Fitting an antibody Fv to ribosomal protein uS17

This site on small ribosomal subunit protein uS17 from Mycoplasma mobile posed a problem of mixed chemistry: lysines, acidic residues and serines lay beside a few hydrophobic side chains, all to be accommodated by one set of antibody loops. Nothing was assayed, so every structure and effect on binding here is a model's prediction.

Target: MQERINRRKALTGVVVSDKSSKTIVVAVDTFKKDPLYQKRFKSTKKFAAHDEKEEAQMGDIVKIVGTRPLSKTKFFRLEKIRQRAKEGKGSE

Starting Fv: VH: EVKLEESGGGLVQPGGSMKLSCVASGFTFEYRYMNWVRQSPEKGLDWVAEIRSKGLDYVTHYAESVKGRFTISRDDSKNSVYLQMNNLRPEDTGIYYCTPYYKRRSYWGQGTLVTVSA VL: DVVMTQTPLSLPVSLGDQASISCRSSQSLVDSDGDTNLHWFLQKPGQSPKLLIYKVSKRASGVPERFSGSGSGTDFTLKISRVEAEDLGVYFCSQISEESWTFGGGTKLEIK

Co-folded model of the target and the binder:
Amino acid sequence: MQERINRRKALTGVVVSDKSSKTIVVAVDTFKKDPLYQKRFKSTKKFAAHDEKEEAQMGDIVKIVGTRPLSKTKFFRLEKIRQRAKEGKGSE
Amino acid sequence: EVKLEESGGGLVQPGGSMKLSCVASGFTFEYRYMNWVRQSPEKGLDWVAEIRSKGLDYVTHYAESVKGRFTISRDDSKNSVYLQMNNLRPEDTGIYYCTPYYKRRSYWGQGTLVTVSA
Amino acid sequence: DVVMTQTPLSLPVSLGDQASISCRSSQSLVDSDGDTNLHWFLQKPGQSPKLLIYKVSKRASGVPERFSGSGSGTDFTLKISRVEAEDLGVYFCSQISEESWTFGGGTKLEIK
Repeated sequence: MQERINRRKALTGVVVSDKSSKTIVVAVDTFKKDPLYQKRFKSTKKFAAHDEKEEAQMGDIVKIVGTRPLSKTKFFRLEKIRQRAKEGKGSE
Repeated sequence: EVKLEESGGGLVQPGGSMKLSCVASGFTFEYRYMNWVRQSPEKGLDWVAEIRSKGLDYVTHYAESVKGRFTISRDDSKNSVYLQMNNLRPEDTGIYYCTPYYKRRSYWGQGTLVTVSA
Repeated sequence: DVVMTQTPLSLPVSLGDQASISCRSSQSLVDSDGDTNLHWFLQKPGQSPKLLIYKVSKRASGVPERFSGSGSGTDFTLKISRVEAEDLGVYFCSQISEESWTFGGGTKLEIK
């Protein structure tokens, strides 16, 4: 019996919230074509994603992927951090 | 190196107004929620206000004791957060710190003293 | 609003003693993922507050093992197994929610 491999929806964006436990909010820019002007314009959507290990922080650029629903609004999970935000380290 | 420098404090009469400033460096300021927290010997630490990032439409939250009197704002181009304080009361006296929200660490400035007294 | 109540307000100790500080919240601090959002800060004399313990029991970077946190729901404890001079100062418990940040009244750890 062949195993079915489903392709998960993948999105890249910037983390705009990490305040909730194990949840990040990711702002994802998309570009849509205006049918009247034949030009692309930016549209930004926010997605809640699960971050089990709490690895991501505000300002990180991350990849999130679709997953089984984890709550009413959380249908994505953190897959990887593509670029870290500048993280403050004091001279302590 | 993270640095936070509060300024604008001083002596003010009850009913007066004052605006505090905080200049930040050493981290990606535009993505961080910023907070004001005050401290007095009588009340200890007392959170005042939060302002979120542009990505969350600069949403604000206030402690009940300051709602309607204080306004938090920010200017990301200057790495600065502000606190406009109106109708000041003696119980608003204290050292005011600005601090970015982090889950696992903290950074606070040295604070600026506000004294509300006749 | 969440109210955080600390006891004692002042805790005199001798160096080398064990110290224990209690914090009670007016409502459960457990979130929907099962995490408990209770934190501890230490303010040493002349300094700004610094994070000591996060999520009940996790030590912040550089915090010695003599500090331990415990508790659940609404009742929490910070313990210092052997107090050293650098541990003196005021300890605050804290909760941070989506809409508010609340501190306990503080416990001053001082020499007898």

Numbering is sequential along each chain. Antibody residues are labelled heavy-chain or light-chain, and unlabelled ones are the target's. Each variant was built on the working design, the best so far, and compared with it.

The first variant, with phenylalanine in place of heavy-chain Tyr33 and aspartate in place of heavy-chain Arg52, was predicted to bind worse. The CDR-H1 ring still packed against Ser17, Lys19 and Met58 but lost its hydrogen bond to Ser17. In CDR-H2, the aspartate removed a positive charge near Lys19 without forming a lasting contact. Neither mutation was kept.

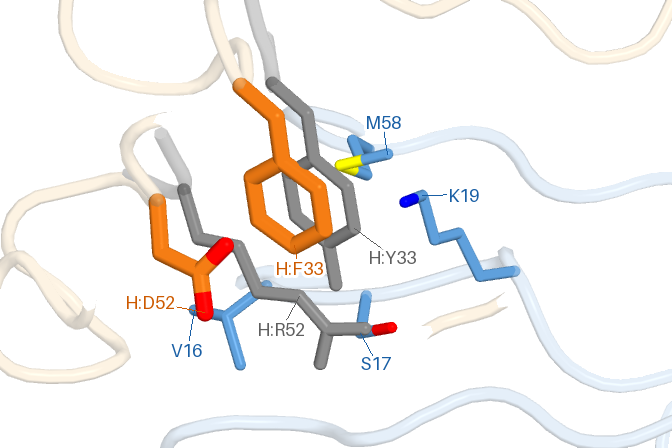
Heavy-chain Tyr33 to phenylalanine and Arg52 to aspartate near Ser17, Lys19 and Met58, with old side chains gray, new ones orange and target residues blue. Here and below, any dashes link polar atoms that lie close in one sampled model; only those that persist from model to model count as bonds in the text.

With phenylalanine again in place of heavy-chain Tyr33, and lysine in place of heavy-chain Arg104, the predicted hold was firmer. The ring packed as before, while the CDR-H3 lysine kept only a backbone hydrogen bond to Glu54, giving up arginine's salt bridge and packing. These losses do not explain the gain. This became the working design.

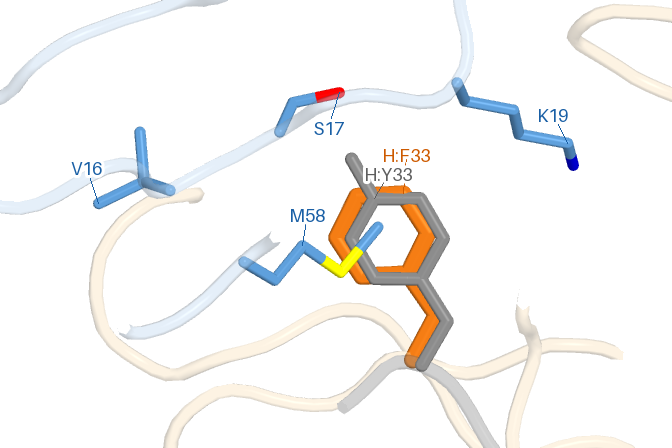
Heavy-chain Tyr33 to phenylalanine beside Ser17, Lys19 and Met58.

Aspartate in place of heavy-chain Thr28, with serine in place of light-chain Thr36, ranked higher for predicted binding. The CDR-H1 aspartate kept the backbone pairing with Lys86 and added packing and another hydrogen bond to its backbone, a plausible source of the gain. Neither light-chain residue held a target contact. Both mutations were carried forward.

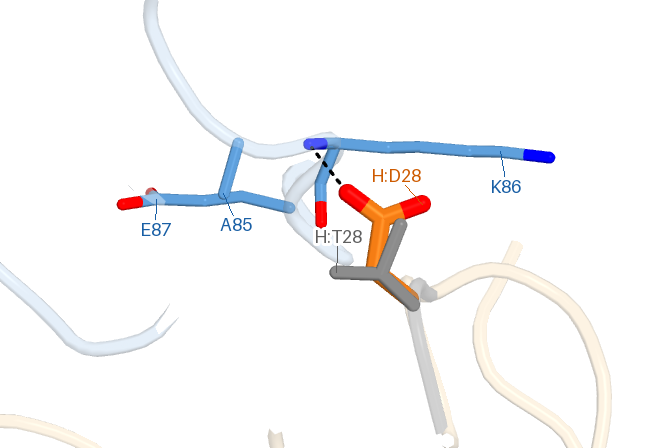
Heavy-chain Thr28 to aspartate near Ala85, Lys86 and Glu87.

A variant with arginine in place of heavy-chain Glu50 and leucine in place of light-chain Asp31 was expected to bind far worse. It gave no reliable pose and was dropped. The glutamate had formed a salt bridge with Lys19, which arginine would likely repel, and leucine could not reproduce the aspartate's hydrogen bond to Ser21.

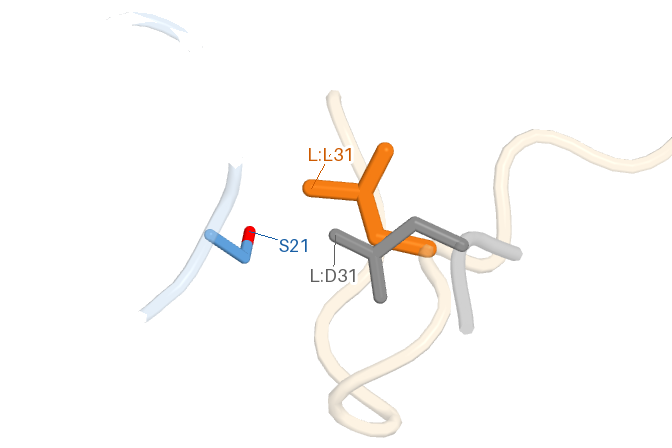
Light-chain Asp31 to leucine beside Ser21, overlaid on the earlier pose.

Leucine in place of heavy-chain Phe33 and glutamine in place of light-chain Lys55 left the predicted hold much looser, with no trustworthy placement. Leucine lacked the flat face that had covered Ser17, Lys19 and Met58, and neutral glutamine could not supply the CDR-L2 salt bridge to Glu54. Either loss could have been responsible.

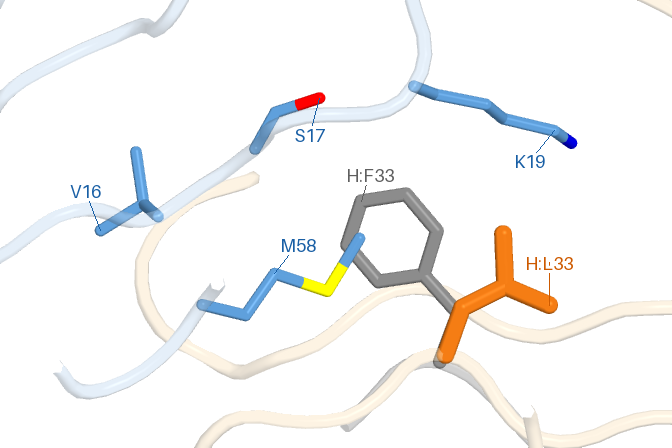
Heavy-chain Phe33 to leucine near Ser17, Lys19 and Met58, overlaid on the earlier pose.

Lysine in place of heavy-chain Gly55, with serine in place of heavy-chain Asp57, ranked about equally for predicted binding. The lysine retained glycine's backbone hydrogen bond to Lys46 and lay against Val14 and Val16, while serine gave up the salt bridge to Lys46. The two may have offset each other, and the working design stood.

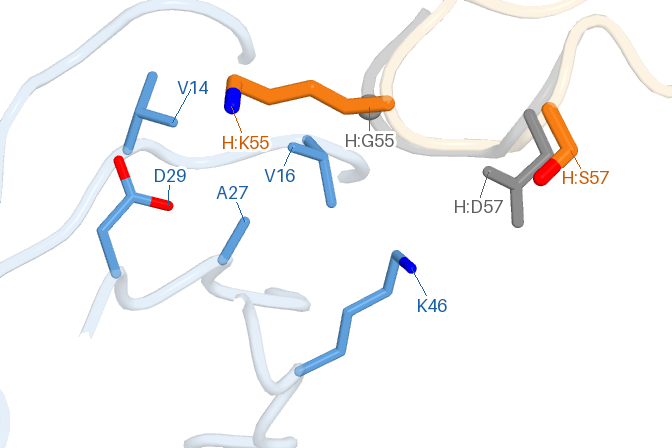
Heavy-chain Gly55 to lysine and Asp57 to serine near Val14, Val16 and Lys46.

Valine in place of heavy-chain Tyr31, with aspartate in place of heavy-chain Arg52, was predicted to bind worse. Tyrosine had spanned Val14 and Gly59, whereas the shorter valine reached only Gly59. The aspartate again found no partner, so relieving the apparent repulsion with Lys19 had brought no evident benefit in either pairing.

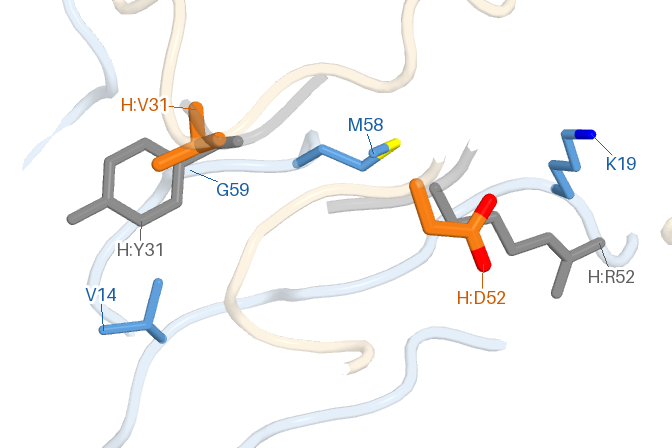
Heavy-chain Tyr31 to valine and Arg52 to aspartate near Val14, Lys19 and Gly59.

With methionine in place of heavy-chain Tyr31 and glutamate in place of light-chain Asp33, the modelled hold was about as firm as before. Methionine also missed Val14, but the longer CDR-L1 acid stayed against Ser21 and Lys22 and added a salt bridge to Lys74, perhaps compensating. Neither was adopted.

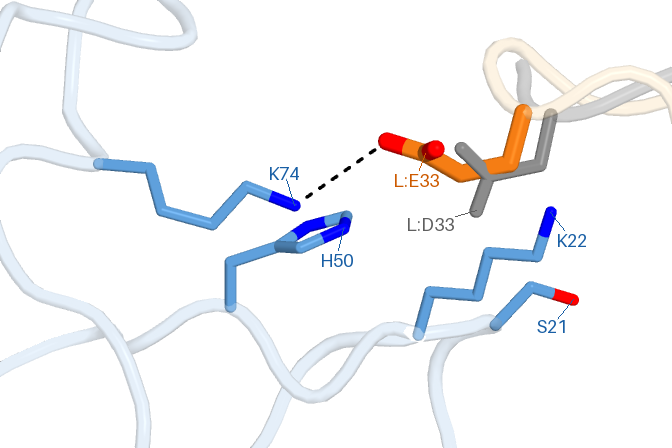
Light-chain Asp33 to glutamate near Ser21, Lys22 and Lys74.

Methionine in place of light-chain Asn37, with asparagine in place of light-chain Lys58, ranked higher in the prediction. Neither original residue had a lasting target contact, and of the replacements only methionine grazed Lys19 and Ser21. It may have filled a little space, though such light contact explains little. Both mutations entered the working design.

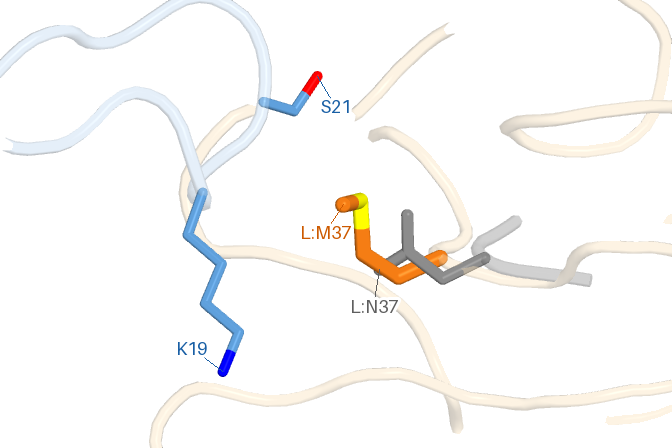
Light-chain Asn37 to methionine beside Lys19 and Ser21.

A variant with glycine in place of heavy-chain Phe33 and glutamine in place of heavy-chain Tyr107 was predicted to bind far worse, and its pose was unresolved. It removed both the ring over Ser17, Lys19 and Met58 and the ring that had packed against Lys89, probably sacrificing considerable buried surface.

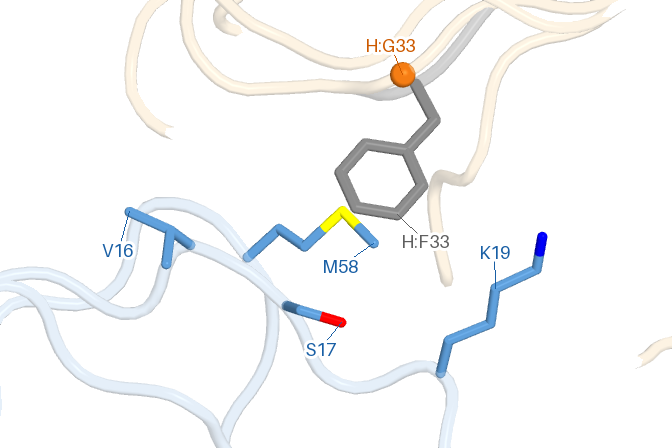
Heavy-chain Phe33 to glycine near Ser17, Lys19 and Met58, overlaid on the earlier pose.

Glycine in place of heavy-chain Asp28 and tyrosine in place of heavy-chain Arg52 left the predicted hold essentially unchanged. Glycine lost the packing on Lys86 but paired with its backbone, and tyrosine merely brushed Lys19 where arginine had put a like charge. Neither original side chain appeared indispensable, though the working design kept both.

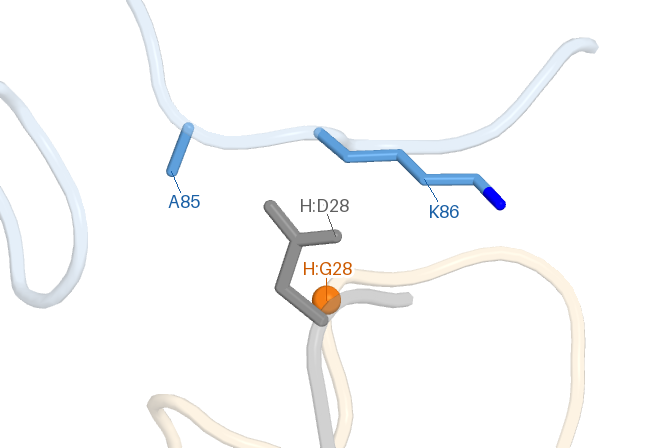
Heavy-chain Asp28 to glycine near Ala85 and Lys86.

Threonine in place of heavy-chain Asp28 and tyrosine in place of heavy-chain Phe33, both reversions, ranked lower for predicted binding. Threonine hydrogen-bonded to the Lys86 backbone without packing against that residue, and tyrosine regained its hydrogen bond to Ser17 but lost packing there. Close fit may have mattered more than added hydrogen bonds.

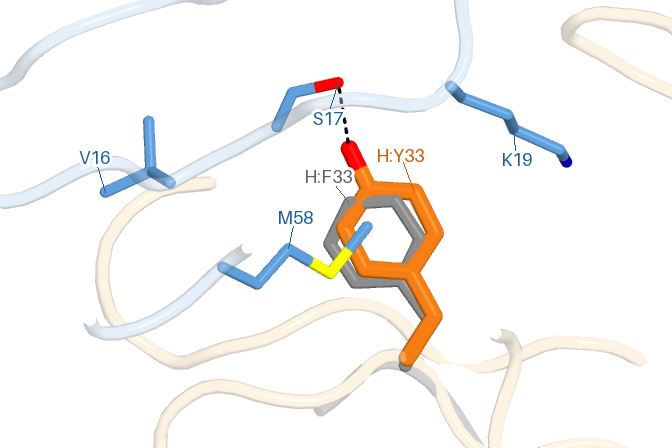
Heavy-chain Phe33 to tyrosine beside Ser17, Lys19 and Met58.

With glycine in place of heavy-chain Leu56 and alanine in place of heavy-chain Tyr101, binding was expected to be far worse, and no dependable complex emerged. Leucine had rested on Val16 and Lys46, and the CDR-H3 tyrosine on Lys19 and Met58. Truncating both presumably uncovered these nonpolar surfaces, which include the lysines' hydrocarbon stems.

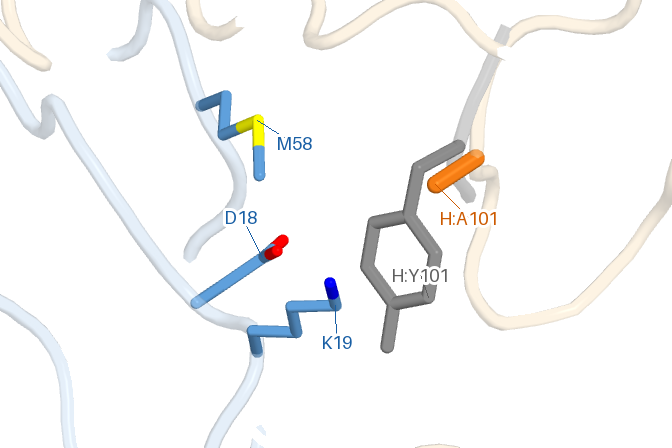
Heavy-chain Tyr101 to alanine near Asp18, Lys19 and Met58, overlaid on the earlier pose.

Tyrosine in place of heavy-chain Arg105 and valine in place of light-chain Ile96 made the predicted hold much looser. Tyrosine offered nothing for the lost salt bridge to Glu87, although valine packed on Lys19, which isoleucine had only skimmed. That bridge had also vanished in an earlier improved variant, so its loss alone is an incomplete explanation.

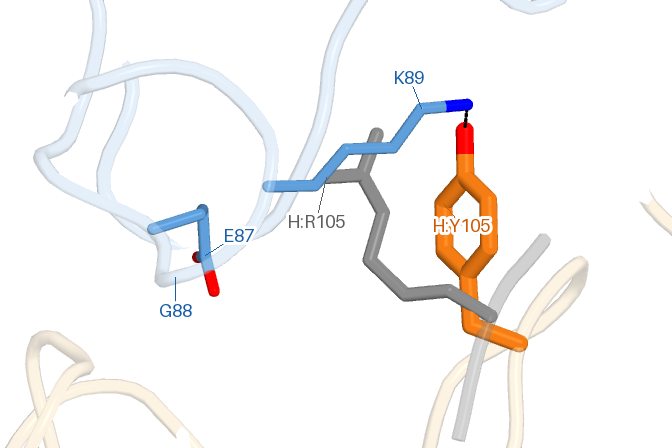
Heavy-chain Arg105 to tyrosine near Glu87, Gly88 and Lys89.

Tyrosine in place of heavy-chain Leu56, with threonine in place of light-chain Ser97, ranked far lower for predicted binding. The ring kept Val16 and reached Ser17 and Val25 but left Lys46, while threonine preserved the backbone hydrogen bond to Lys19. CDR-L1 lost contacts with Ser21 and Lys22, suggesting that the added bulk shifted the fit.

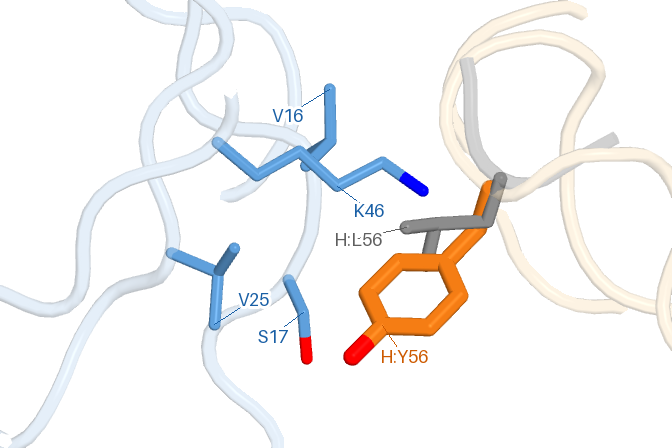
Heavy-chain Leu56 to tyrosine near Val16, Ser17, Val25 and Lys46.

A variant with serine in place of heavy-chain Gly55 and arginine in place of light-chain Glu98 was predicted to bind far worse, with no credible pose. The glycine's backbone had bonded to Lys46, but lysine had been tolerated in its place. Suspicion therefore fell more on the arginine, which replaced a hydrogen-bond acceptor for Ser20 with a positive charge near Lys19.

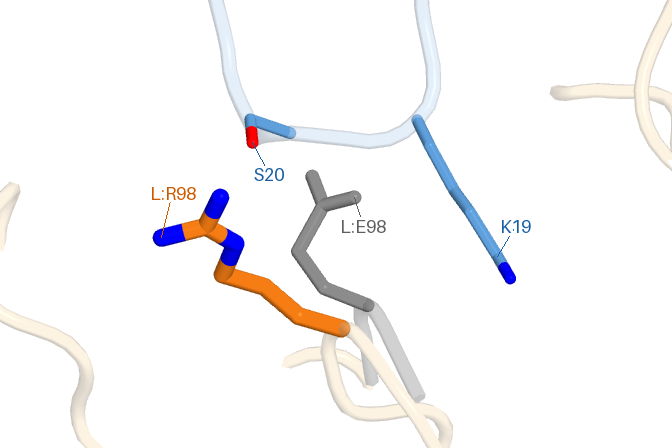
Light-chain Glu98 to arginine near Lys19 and Ser20, overlaid on the earlier pose.

With asparagine in place of both heavy-chain Phe27 and light-chain Asp35, the modelled hold was much looser and the placement uncertain. The aspartate had packed against and hydrogen-bonded to Ser21, where an amide might accept less strongly. The phenylalanine had only grazed Lys86 and Gly88 but may have supported CDR-H1 from within.

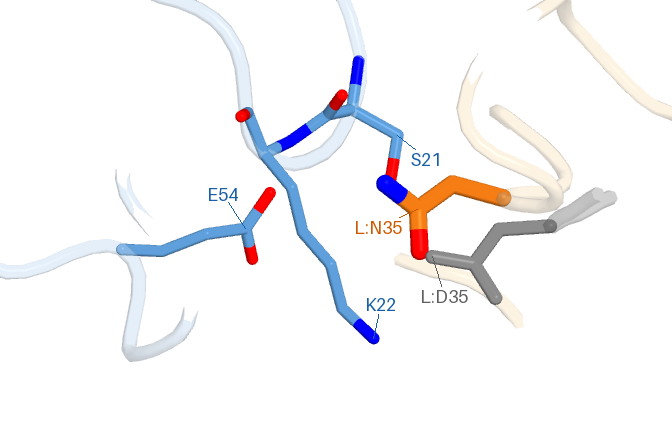
Light-chain Asp35 to asparagine near Ser21, Lys22 and Glu54, overlaid on the earlier pose.

The best design overall carried heavy-chain Asp28, Phe33 and Lys104 with light-chain Ser36, Met37 and Asn58. It had a confidently modelled interface and was predicted to bind far better than the starting Fv.

Final Fv: VH: EVKLEESGGGLVQPGGSMKLSCVASGFDFEYRFMNWVRQSPEKGLDWVAEIRSKGLDYVTHYAESVKGRFTISRDDSKNSVYLQMNNLRPEDTGIYYCTPYYKKRSYWGQGTLVTVSA VL: DVVMTQTPLSLPVSLGDQASISCRSSQSLVDSDGDSMLHWFLQKPGQSPKLLIYKVSNRASGVPERFSGSGSGTDFTLKISRVEAEDLGVYFCSQISEESWTFGGGTKLEIK

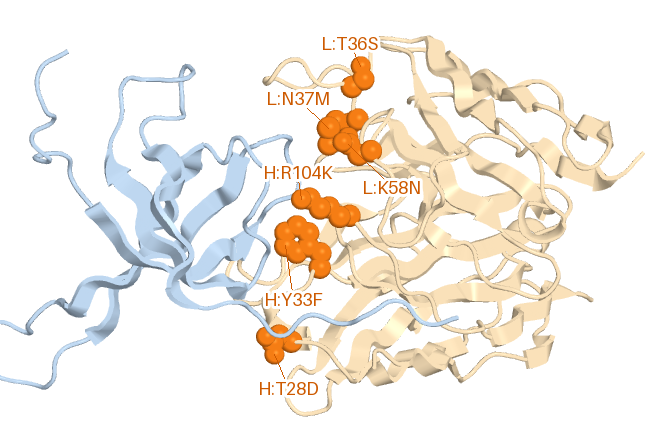
The final complex, with the target pale blue, the antibody pale orange and changed side chains as orange spheres.

Because mutations came in pairs, the lessons for single positions remain inferences. The predictions favored enclosing Lys19, with aromatic rings at heavy-chain 33 and 101 against it and Met58, and heavy-chain Glu50 meeting its charge. They favored leucine at heavy-chain 56 over Val16, acidic side chains at light-chain 31, 35 and 98 facing Ser20 and Ser21, and lysines at heavy-chain 103 and light-chain 55 facing Glu54. Heavy-chain Asp28, Arg105 and Tyr107 covered the stretch from Lys86 to Lys89, with some latitude at the first of these.

The changes to avoid, on these predictions, were removing the central rings, greatly shrinking or enlarging heavy-chain Leu56, putting aspartate at heavy-chain 52, and neutralizing or reversing the acids that met Lys19, Ser20 and Ser21.